The target is a DUF6626 family protein from Pseudomonadota. Its binding site is a largely helical surface, with a loop along one side and polar residues around a hydrophobic center.

Target sequence: MNNQTALNEIYNTLSNIGVVDTKREFYIDWLNRSEGYVRYLKHNNKQPSTDALAICSSKLKHYSKLLQQKKTTKMIELASVFTTYSTKLDLMICDNSTSKWMKQMNERTERTERIERIERIERTVH

Starting minibinder, 63 residues: MTDEEILEKIEEIFEQLKDNPNFKFVIMVYRVFKKAGMSLEEILKTMLDLLIEFKEEEKKKKN

A model of the two together, with the target as the first chain:
């Protein structure tokens, strides 16, 4: 699942239960981004940043903690929804970050091996 | 306390906490519970309880 799909799922759930009314409100209040962010991502064929996911996850956790401090069943149920999505976002952030550093390590290793192959070839070519 | 009296108290505390970021949390709870079909009485009591708690927390930080 990519970042945009996960954020769309979160928005749809939050909108259905009444947490947000519009996508504009979601991007501004939950991602700390302007309404134009959607057009920017689409125009540039990009996914939402990991920072946007982190801001959303942080707010979900903060509100979940406030809801859990109360003992009403409705608040605990809402807290469970927020915790579920914050956990999903945290796992995605972690997976994205792991993929990044593993890719960087492979690219460095491949560059080193290419240089070594070129040097061997130069030695064997008279 | 009547629903009207609770609402008046809520409005008073909202004005006292207008700069507190937890103000938006209370509004979010209202919207969610209203959409879930909870009674106005239960929603107002919940909002008042939240606001009183946040007001008391703000006072403790200023001690």
């Amino acid at each position: 699942m990519n970042n945009q799909t996960a954020l769309n799922e979160i928005y749809n759930t939050l909108s259905n239960i009444g947490v947000v009314d519009t996508k504009r409100e979601f991007y501004i209040d939950w991602l700390n981004r302007s309404e134009g962010y959607v057009r920017y991502l689409k125009h540039n064929n990009k996914q939402p940043s990991t920072d946007a996911l982190a801001i959303c996850s942080s707010k979900l956790k903060h509100y979940s903690k406030l809801l859990q401090q109360k003992k009403t069943t409705k608040m605990i149920e809402l807290a469970s929804v927020f915790t579920t999505y914050s956990t999903k976002l945290d796992l995605m952030i972690c997976d994205n970050s792991t993929s990044k550093w593993m890719k960087q390590m492979n690219e460095r290793t491949e560059r080193t091996e290419r240089i070594e192959r070129i040097e061997r070839i130069e030695r064997t070519v008279h | 306390m009547t629903d009207e009296e609770i609402l008046e108290k809520i409005e008073e505390i909202f004005e006292q906490l207008k700069d507190n970021p937890n103000f938006k949390f209370v509004i979010m709870v209202y919207r969610v519970f209203k959409k879930a079909g909870m009674s106005l009485e239960e929603i107002l009591k919940t909002m008042l309880d939240l606001l009183i708690e946040f007001k008391e927390e703000e006072k403790k930080k200023k001690n």

At the outset, the binder's second helix lays F25, M28, V32 and F33 across a patch that includes target V19, Y63, L66, L67, M75, L78 and F82. Its third helix meets target L66, K70 and M75. All structures and binding effects described here come from computer modelling, and none has been measured.

## Round 1: L51R

What happens when L51R puts a charged arginine in place of a leucine on the binder's third helix?

Prediction: The modelled interaction gets stronger. Neither residue makes lasting contact with the target, although binder V29 now rests against target M75. Arginine may suit a position outside the interface better than a greasy leucine, but the contacts offer no clear explanation. This design becomes the current lead.

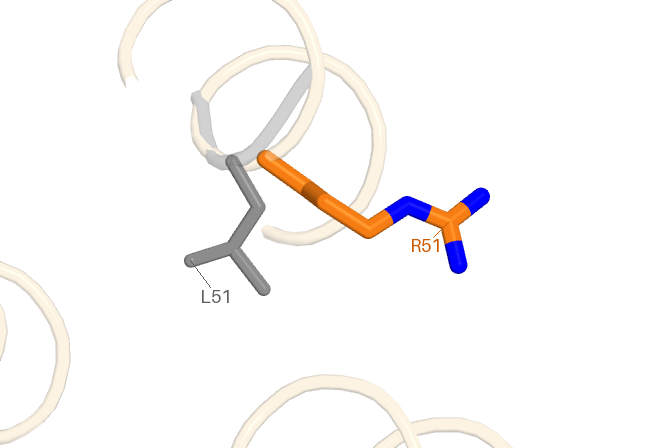
L51R, with the old side chain in gray and the new in orange; target residues, blue in these close-ups, are too distant to appear here. These views use one predicted model apiece and draw its polar contacts as dashes; the description keeps to bonds found in a majority of the models.

## Round 2: L50Y

Binder L50, on the third helix, lies against target K70 and M75. How does the larger, aromatic side chain of L50Y fare?

Prediction: Predicted affinity rises. Tyrosine keeps those partners, reaches target L66 and hydrogen bonds to its backbone. Elsewhere, hydrogen bonds form from binder N22 to target H62 and from the binder's F25 backbone to target Y63, while some contacts go, including binder V32 with target L78. A ring that covers nonpolar surface and also carries a hydroxyl seems well suited here. The current lead now carries L50Y/L51R.

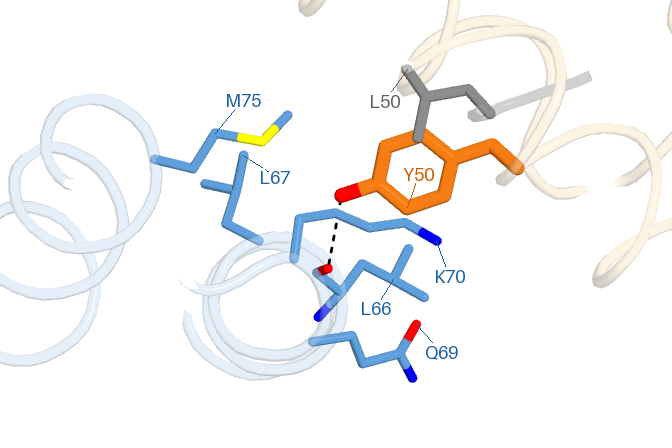
L50Y among target L66, L67, Q69, K70 and M75.

## Round 3: M28N

What does M28N, a swap to a shorter, polar residue on the binder's second helix, do?

Prediction: It is strongly disfavored by the calculation. Methionine reaches target V19, Y63, L67 and F82, whereas asparagine retains only V19. The amide probably leaves this hydrophobic pocket underfilled and is costly to remove from water. The current lead keeps M28.

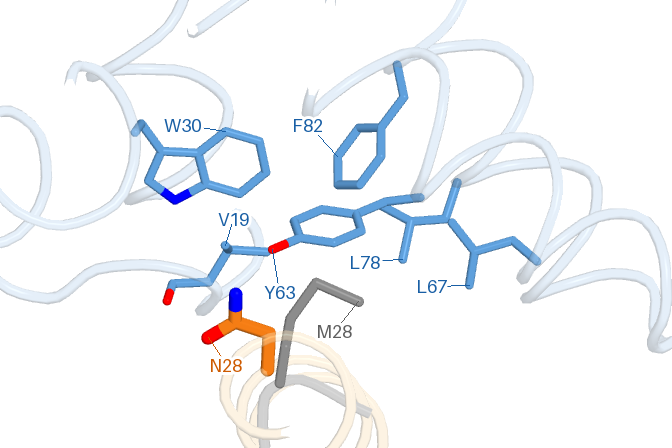
M28N with target V19, W30, Y63, L67, L78 and F82.

## Round 4: T46V

On the binder's third helix, T46V trades a hydroxyl for a methyl group. Does that matter?

Prediction: The swap is predicted to be tolerated, with little change either way. Threonine and valine are similar in shape, and both sit against target M75, suggesting that the hydroxyl adds little. T46 stays.

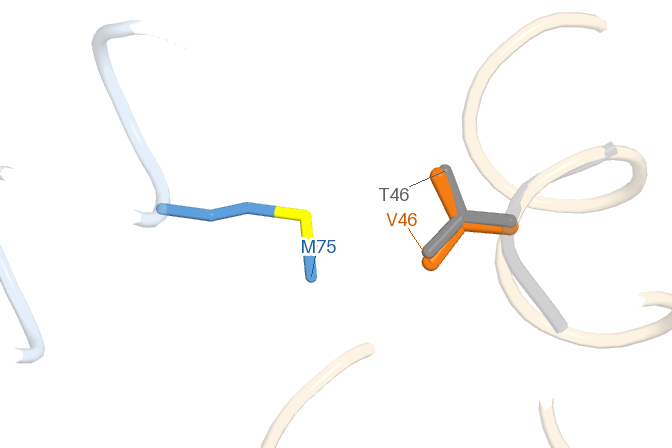
T46V beside target M75.

## Round 5: F54H

Further along the third helix, what comes of F54H, which gives the binder a smaller, more polar ring?

Prediction: Predicted affinity falls sharply. Phenylalanine leans on target L66, but histidine finds no stable partner. The hydrogen bonds from binder N22 and F25 to target H62 and Y63 also disappear, so the phenyl ring may help seat the neighboring helix. The current lead retains F54.

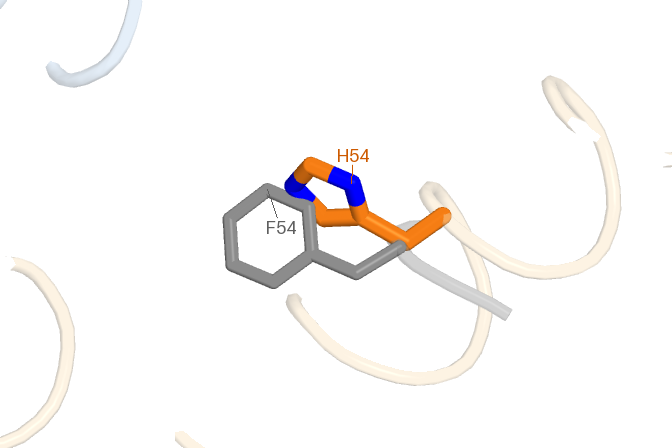
F54H, with the old binder laid onto the new pose and no target residue near enough to draw.

## Round 6: K35N

Binder K35, on the second helix, hydrogen bonds to the backbone of target N16. What is the effect of K35N?

Prediction: The modelled interaction holds about steady. The shorter asparagine loses that bond, and binder M38 parts from target K74, while binder R31 gains a hydrogen bond to the backbone of target G18. The lysine's bond appears either minor or easily offset. The swap is not carried forward.

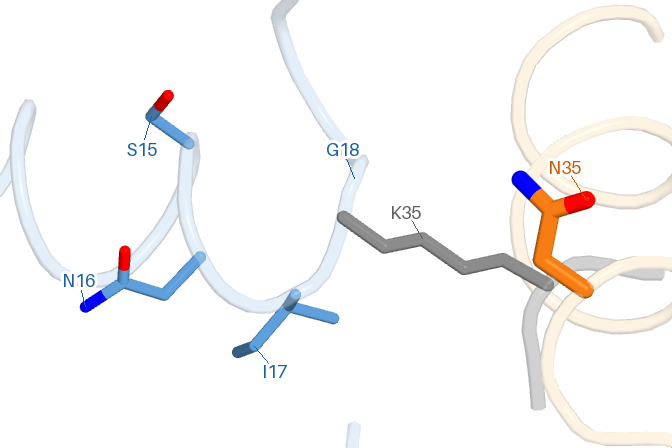
K35N near target S15, N16, I17 and G18.

## Round 7: R31Q

How does the design respond when R31Q removes a positive charge from the binder's second helix?

Prediction: Predicted affinity is essentially unchanged. Arginine forms a salt bridge with target E25 and a hydrogen bond to the backbone of target V19; glutamine merely grazes target G18. Polar contacts often yield little net benefit because water competes for the same groups, which may be the case here. R31 remains.

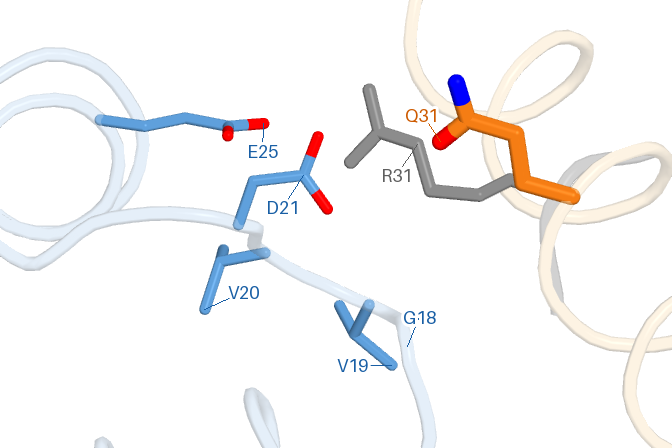
R31Q facing target G18, V19, V20, D21 and E25.

## Round 8: V29A

Binder V29, on the second helix, only brushes target M75 in the current lead. What follows from trimming it with V29A?

Prediction: The modelled interaction gets weaker. Alanine has no persistent contact with the target, and binder F33, one helical turn away, loses its hold on target K74 and L78. Valine may matter mainly as a support for that ring, and the current lead keeps it.

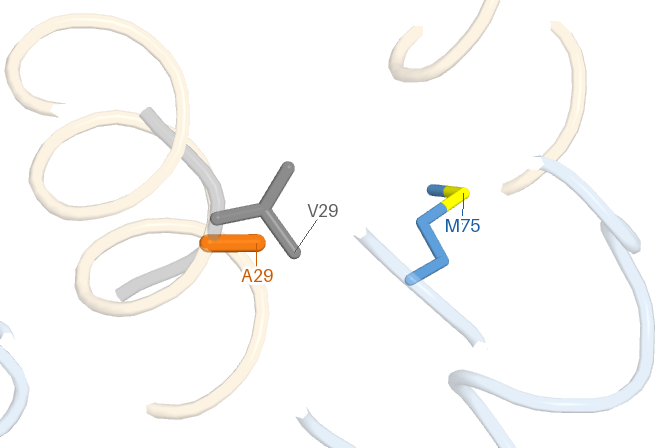
V29A next to target M75.

## Round 9: F25H

What happens when F25H exchanges a phenyl ring for an imidazole on the binder's second helix?

Prediction: This swap is predicted to be severely damaging. Phenylalanine nestles among target Y63, L66 and L67, with its backbone hydrogen bonded to Y63. The histidine variant cannot be placed reliably on the target, so its contacts are unknown. A polar ring is plausibly a poor match for this nonpolar patch. F25 stays.

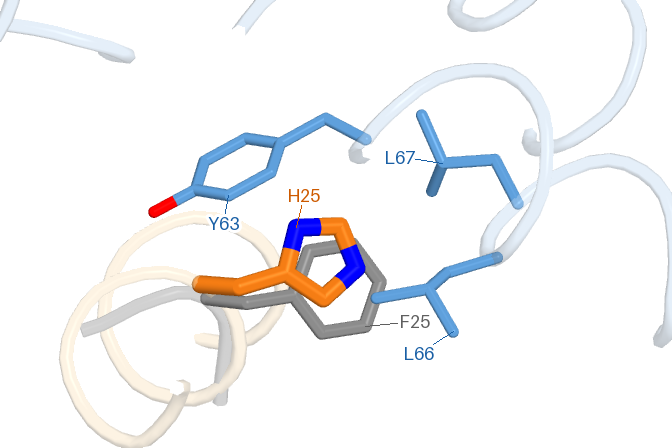
F25H, laid onto the earlier design's pose, with target Y63, L66 and L67.

## Round 10: F25V

At the same binder position, how does the small, branched hydrocarbon of F25V do?

Prediction: Predicted affinity falls. Valine still touches target Y63, L66 and L67, but the backbone hydrogen bond to Y63 is gone, as is the bond from binder Y50 to target L66. New contacts, such as binder M28 with target W30, suggest that the interface shifts around the smaller residue. Nonpolar character seems to preserve only part of phenylalanine's contribution, and the current lead stands.

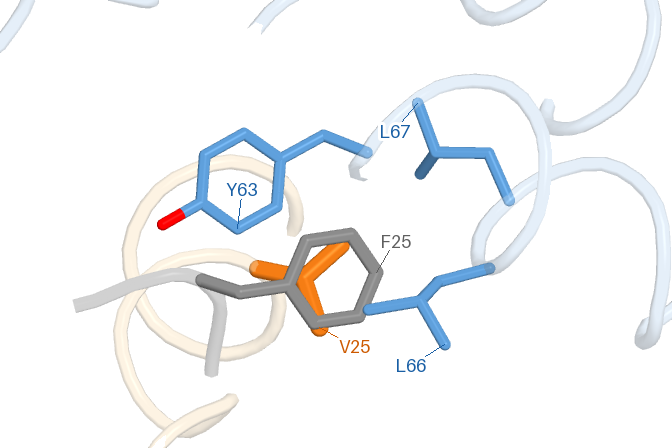
F25V against target Y63, L66 and L67.

## Round 11: F25N

And what if F25N places a small amide at this spot on the binder?

Prediction: The calculation heavily disfavors it. No trustworthy bound arrangement emerges to compare with phenylalanine's fit against target Y63, L66 and L67. As with histidine, the likely trouble is a polar group facing hydrophobic surface. The swap is dropped.

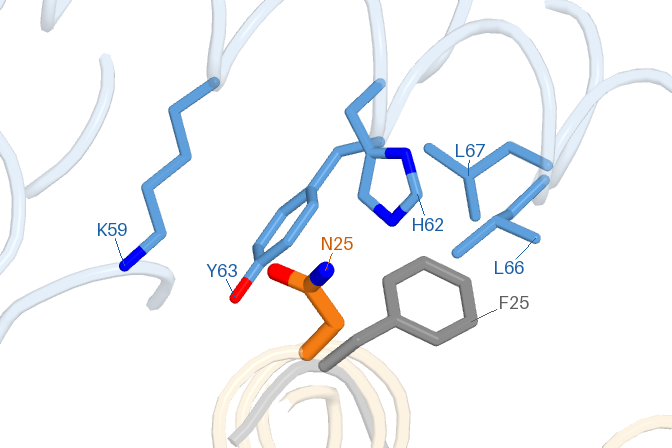
F25N, laid onto the earlier design's pose, with target K59, H62, Y63, L66 and L67.

## Round 12: I27V

I27V shortens a side chain on the binder's second helix by one carbon. What does that change?

Prediction: The calculation shows no real preference. Neither isoleucine nor valine consistently engages the target, so the interface probably has little to gain or lose. The current lead keeps I27.

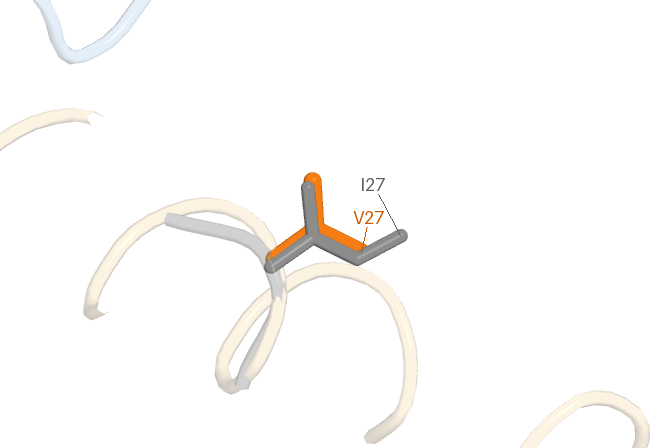
I27V, with no target residue close enough to show.

## Round 13: Y50W

How does Y50W, which brings a larger ring system to the binder's third helix, compare with the current lead?

Prediction: The modelled interaction gets much weaker. Tryptophan still meets target L66 and K70 and adds a hydrogen bond to target Q69, but loses tyrosine's contact with target M75 and its bond to the L66 backbone. Binder M28 leaves target Y63, while binder M38 picks up target T72 and M75. The extra bulk may push the binder into a poorer seating. Y50 is retained.

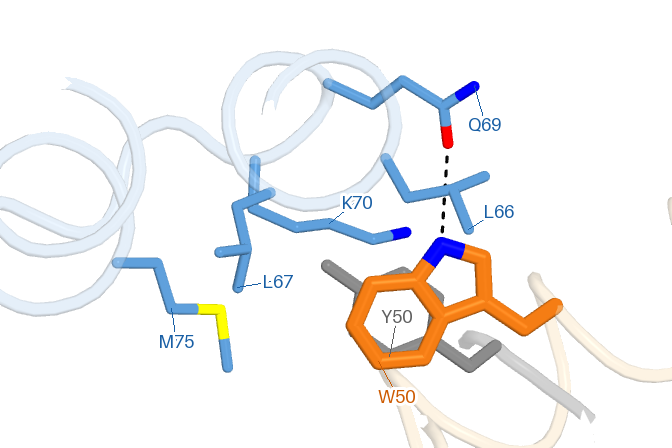
Y50W among target L66, L67, Q69, K70 and M75.

## Round 14: F25W

What does tryptophan do on the binder's second helix, in F25W?

Prediction: Predicted affinity falls steeply. The new ring contacts target Y63 and L67 but not L66, and the backbone hydrogen bond to Y63 is lost. Binder M28 also separates from target Y63 and F82, despite new hydrogen bonds elsewhere to the backbone of target S15 and G18. The indole appears too large to fit without disturbing its neighbor. F25 remains.

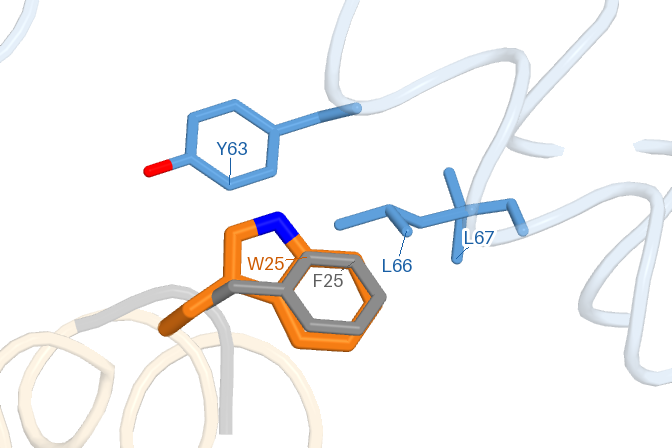
F25W beside target Y63, L66 and L67.

## Round 15: A36Q

Near the end of the binder's second helix, A36Q introduces a longer, polar side chain. Does it make a difference?

Prediction: Modelled binding stays about level. Alanine and glutamine both hydrogen bond to target K74 through their backbone, and the longer side chain adds no partner. The swap is not adopted.

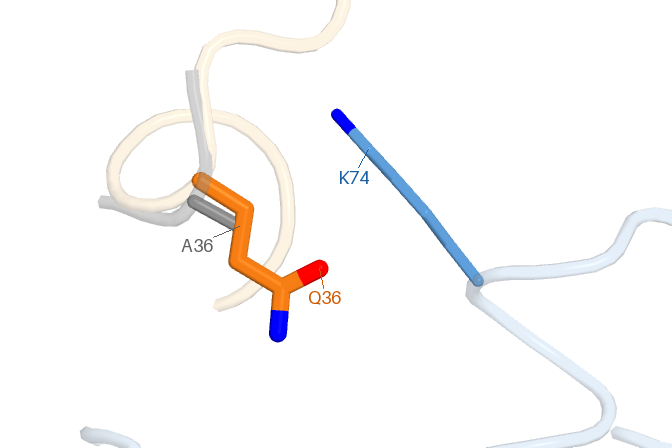
A36Q near target K74.

## Round 16: F54I

What results from F54I, which replaces a ring on the binder's third helix with a branched hydrocarbon?

Prediction: The swap is predicted to be highly damaging. Isoleucine does not maintain phenylalanine's contact with target L66. Binder N22 loses its bond to target H62 and binder M28 leaves target Y63, though binder V29 and V32 gain target M75 and L78. Hydrophobicity alone seems insufficient without the ring's reach and shape. The current lead is unchanged.

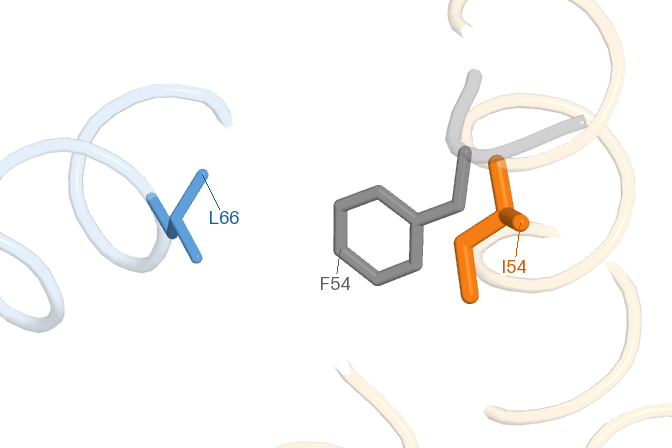
F54I with target L66.

## Round 17: F54Y

F54Y keeps that binder ring and adds a hydroxyl. How does it fare?

Prediction: It is disfavored by the calculation, though less than histidine or isoleucine. Tyrosine only skims target L66, and the hydrogen bonds to target H62 and Y63 again vanish. The ring may preserve some of the fit while its polar tip prevents close packing. F54 stays.

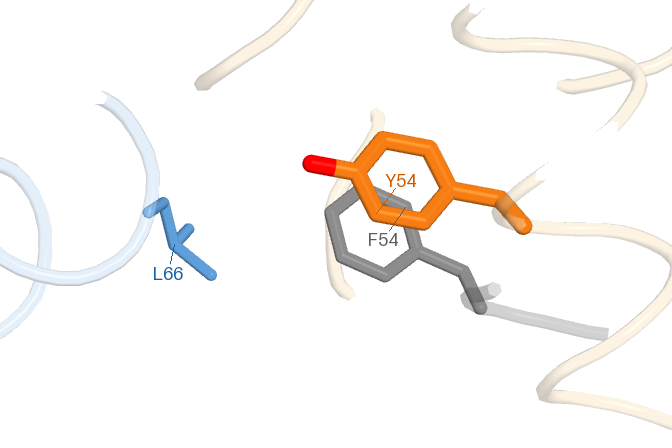
F54Y beside target L66.

## Round 18: A36G

What happens when A36G removes a methyl group near the end of the binder's second helix?

Prediction: Predicted affinity hardly moves. Alanine's backbone hydrogen bond to target K74 gives way to a glancing contact. Taken with the glutamine result, this suggests that the position contributes little. The current lead keeps A36.

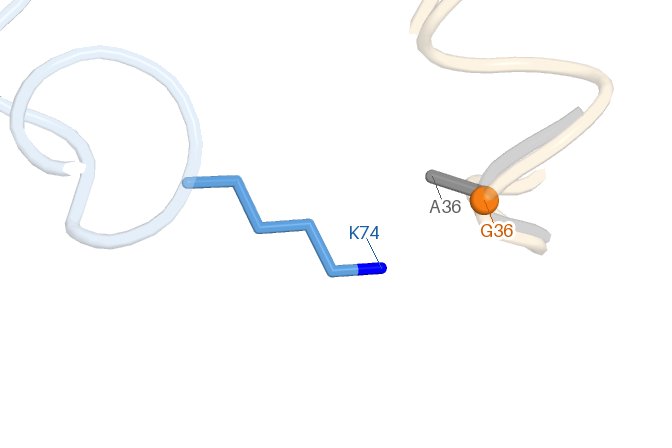
A36G next to target K74.

## What this target wants

The best design overall carries L50Y/L51R. Its predicted affinity is far above that of the starting binder, and its interface is modelled with confidence.

Final sequence: MTDEEILEKIEEIFEQLKDNPNFKFVIMVYRVFKKAGMSLEEILKTMLDYRIEFKEEEKKKKN

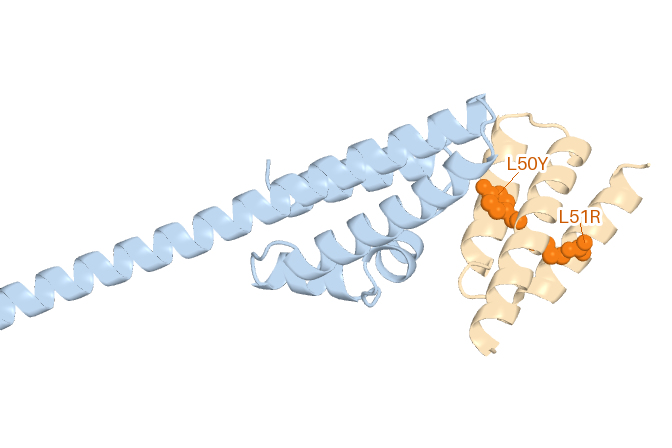
The final complex, with the target in pale blue, the binder in pale orange and the L50Y/L51R side chains as orange spheres.

The predictions favor closely fitted nonpolar side chains over target Y63, L66 and L67. Among the residues tried, that means phenylalanine at binder positions 25 and 54, and methionine at 28 to reach toward target V19 and F82. At binder position 50 they favor tyrosine, which spans target L66, K70 and M75 while bonding to the L66 backbone. Binder V29 is preferred to alanine, perhaps as a support for F33, and binder R51 is preferred to leucine for reasons the contacts leave open.

Binder positions 27, 31, 35, 36 and 46 accept the individual swaps tried with little predicted effect, even where a salt bridge or hydrogen bond is lost. The changes to avoid, by these calculations, are polar substitutes at binder positions 25, 28 and 54, branched hydrocarbons in place of the rings at 25 and 54, and bulky tryptophan at 25 or 50.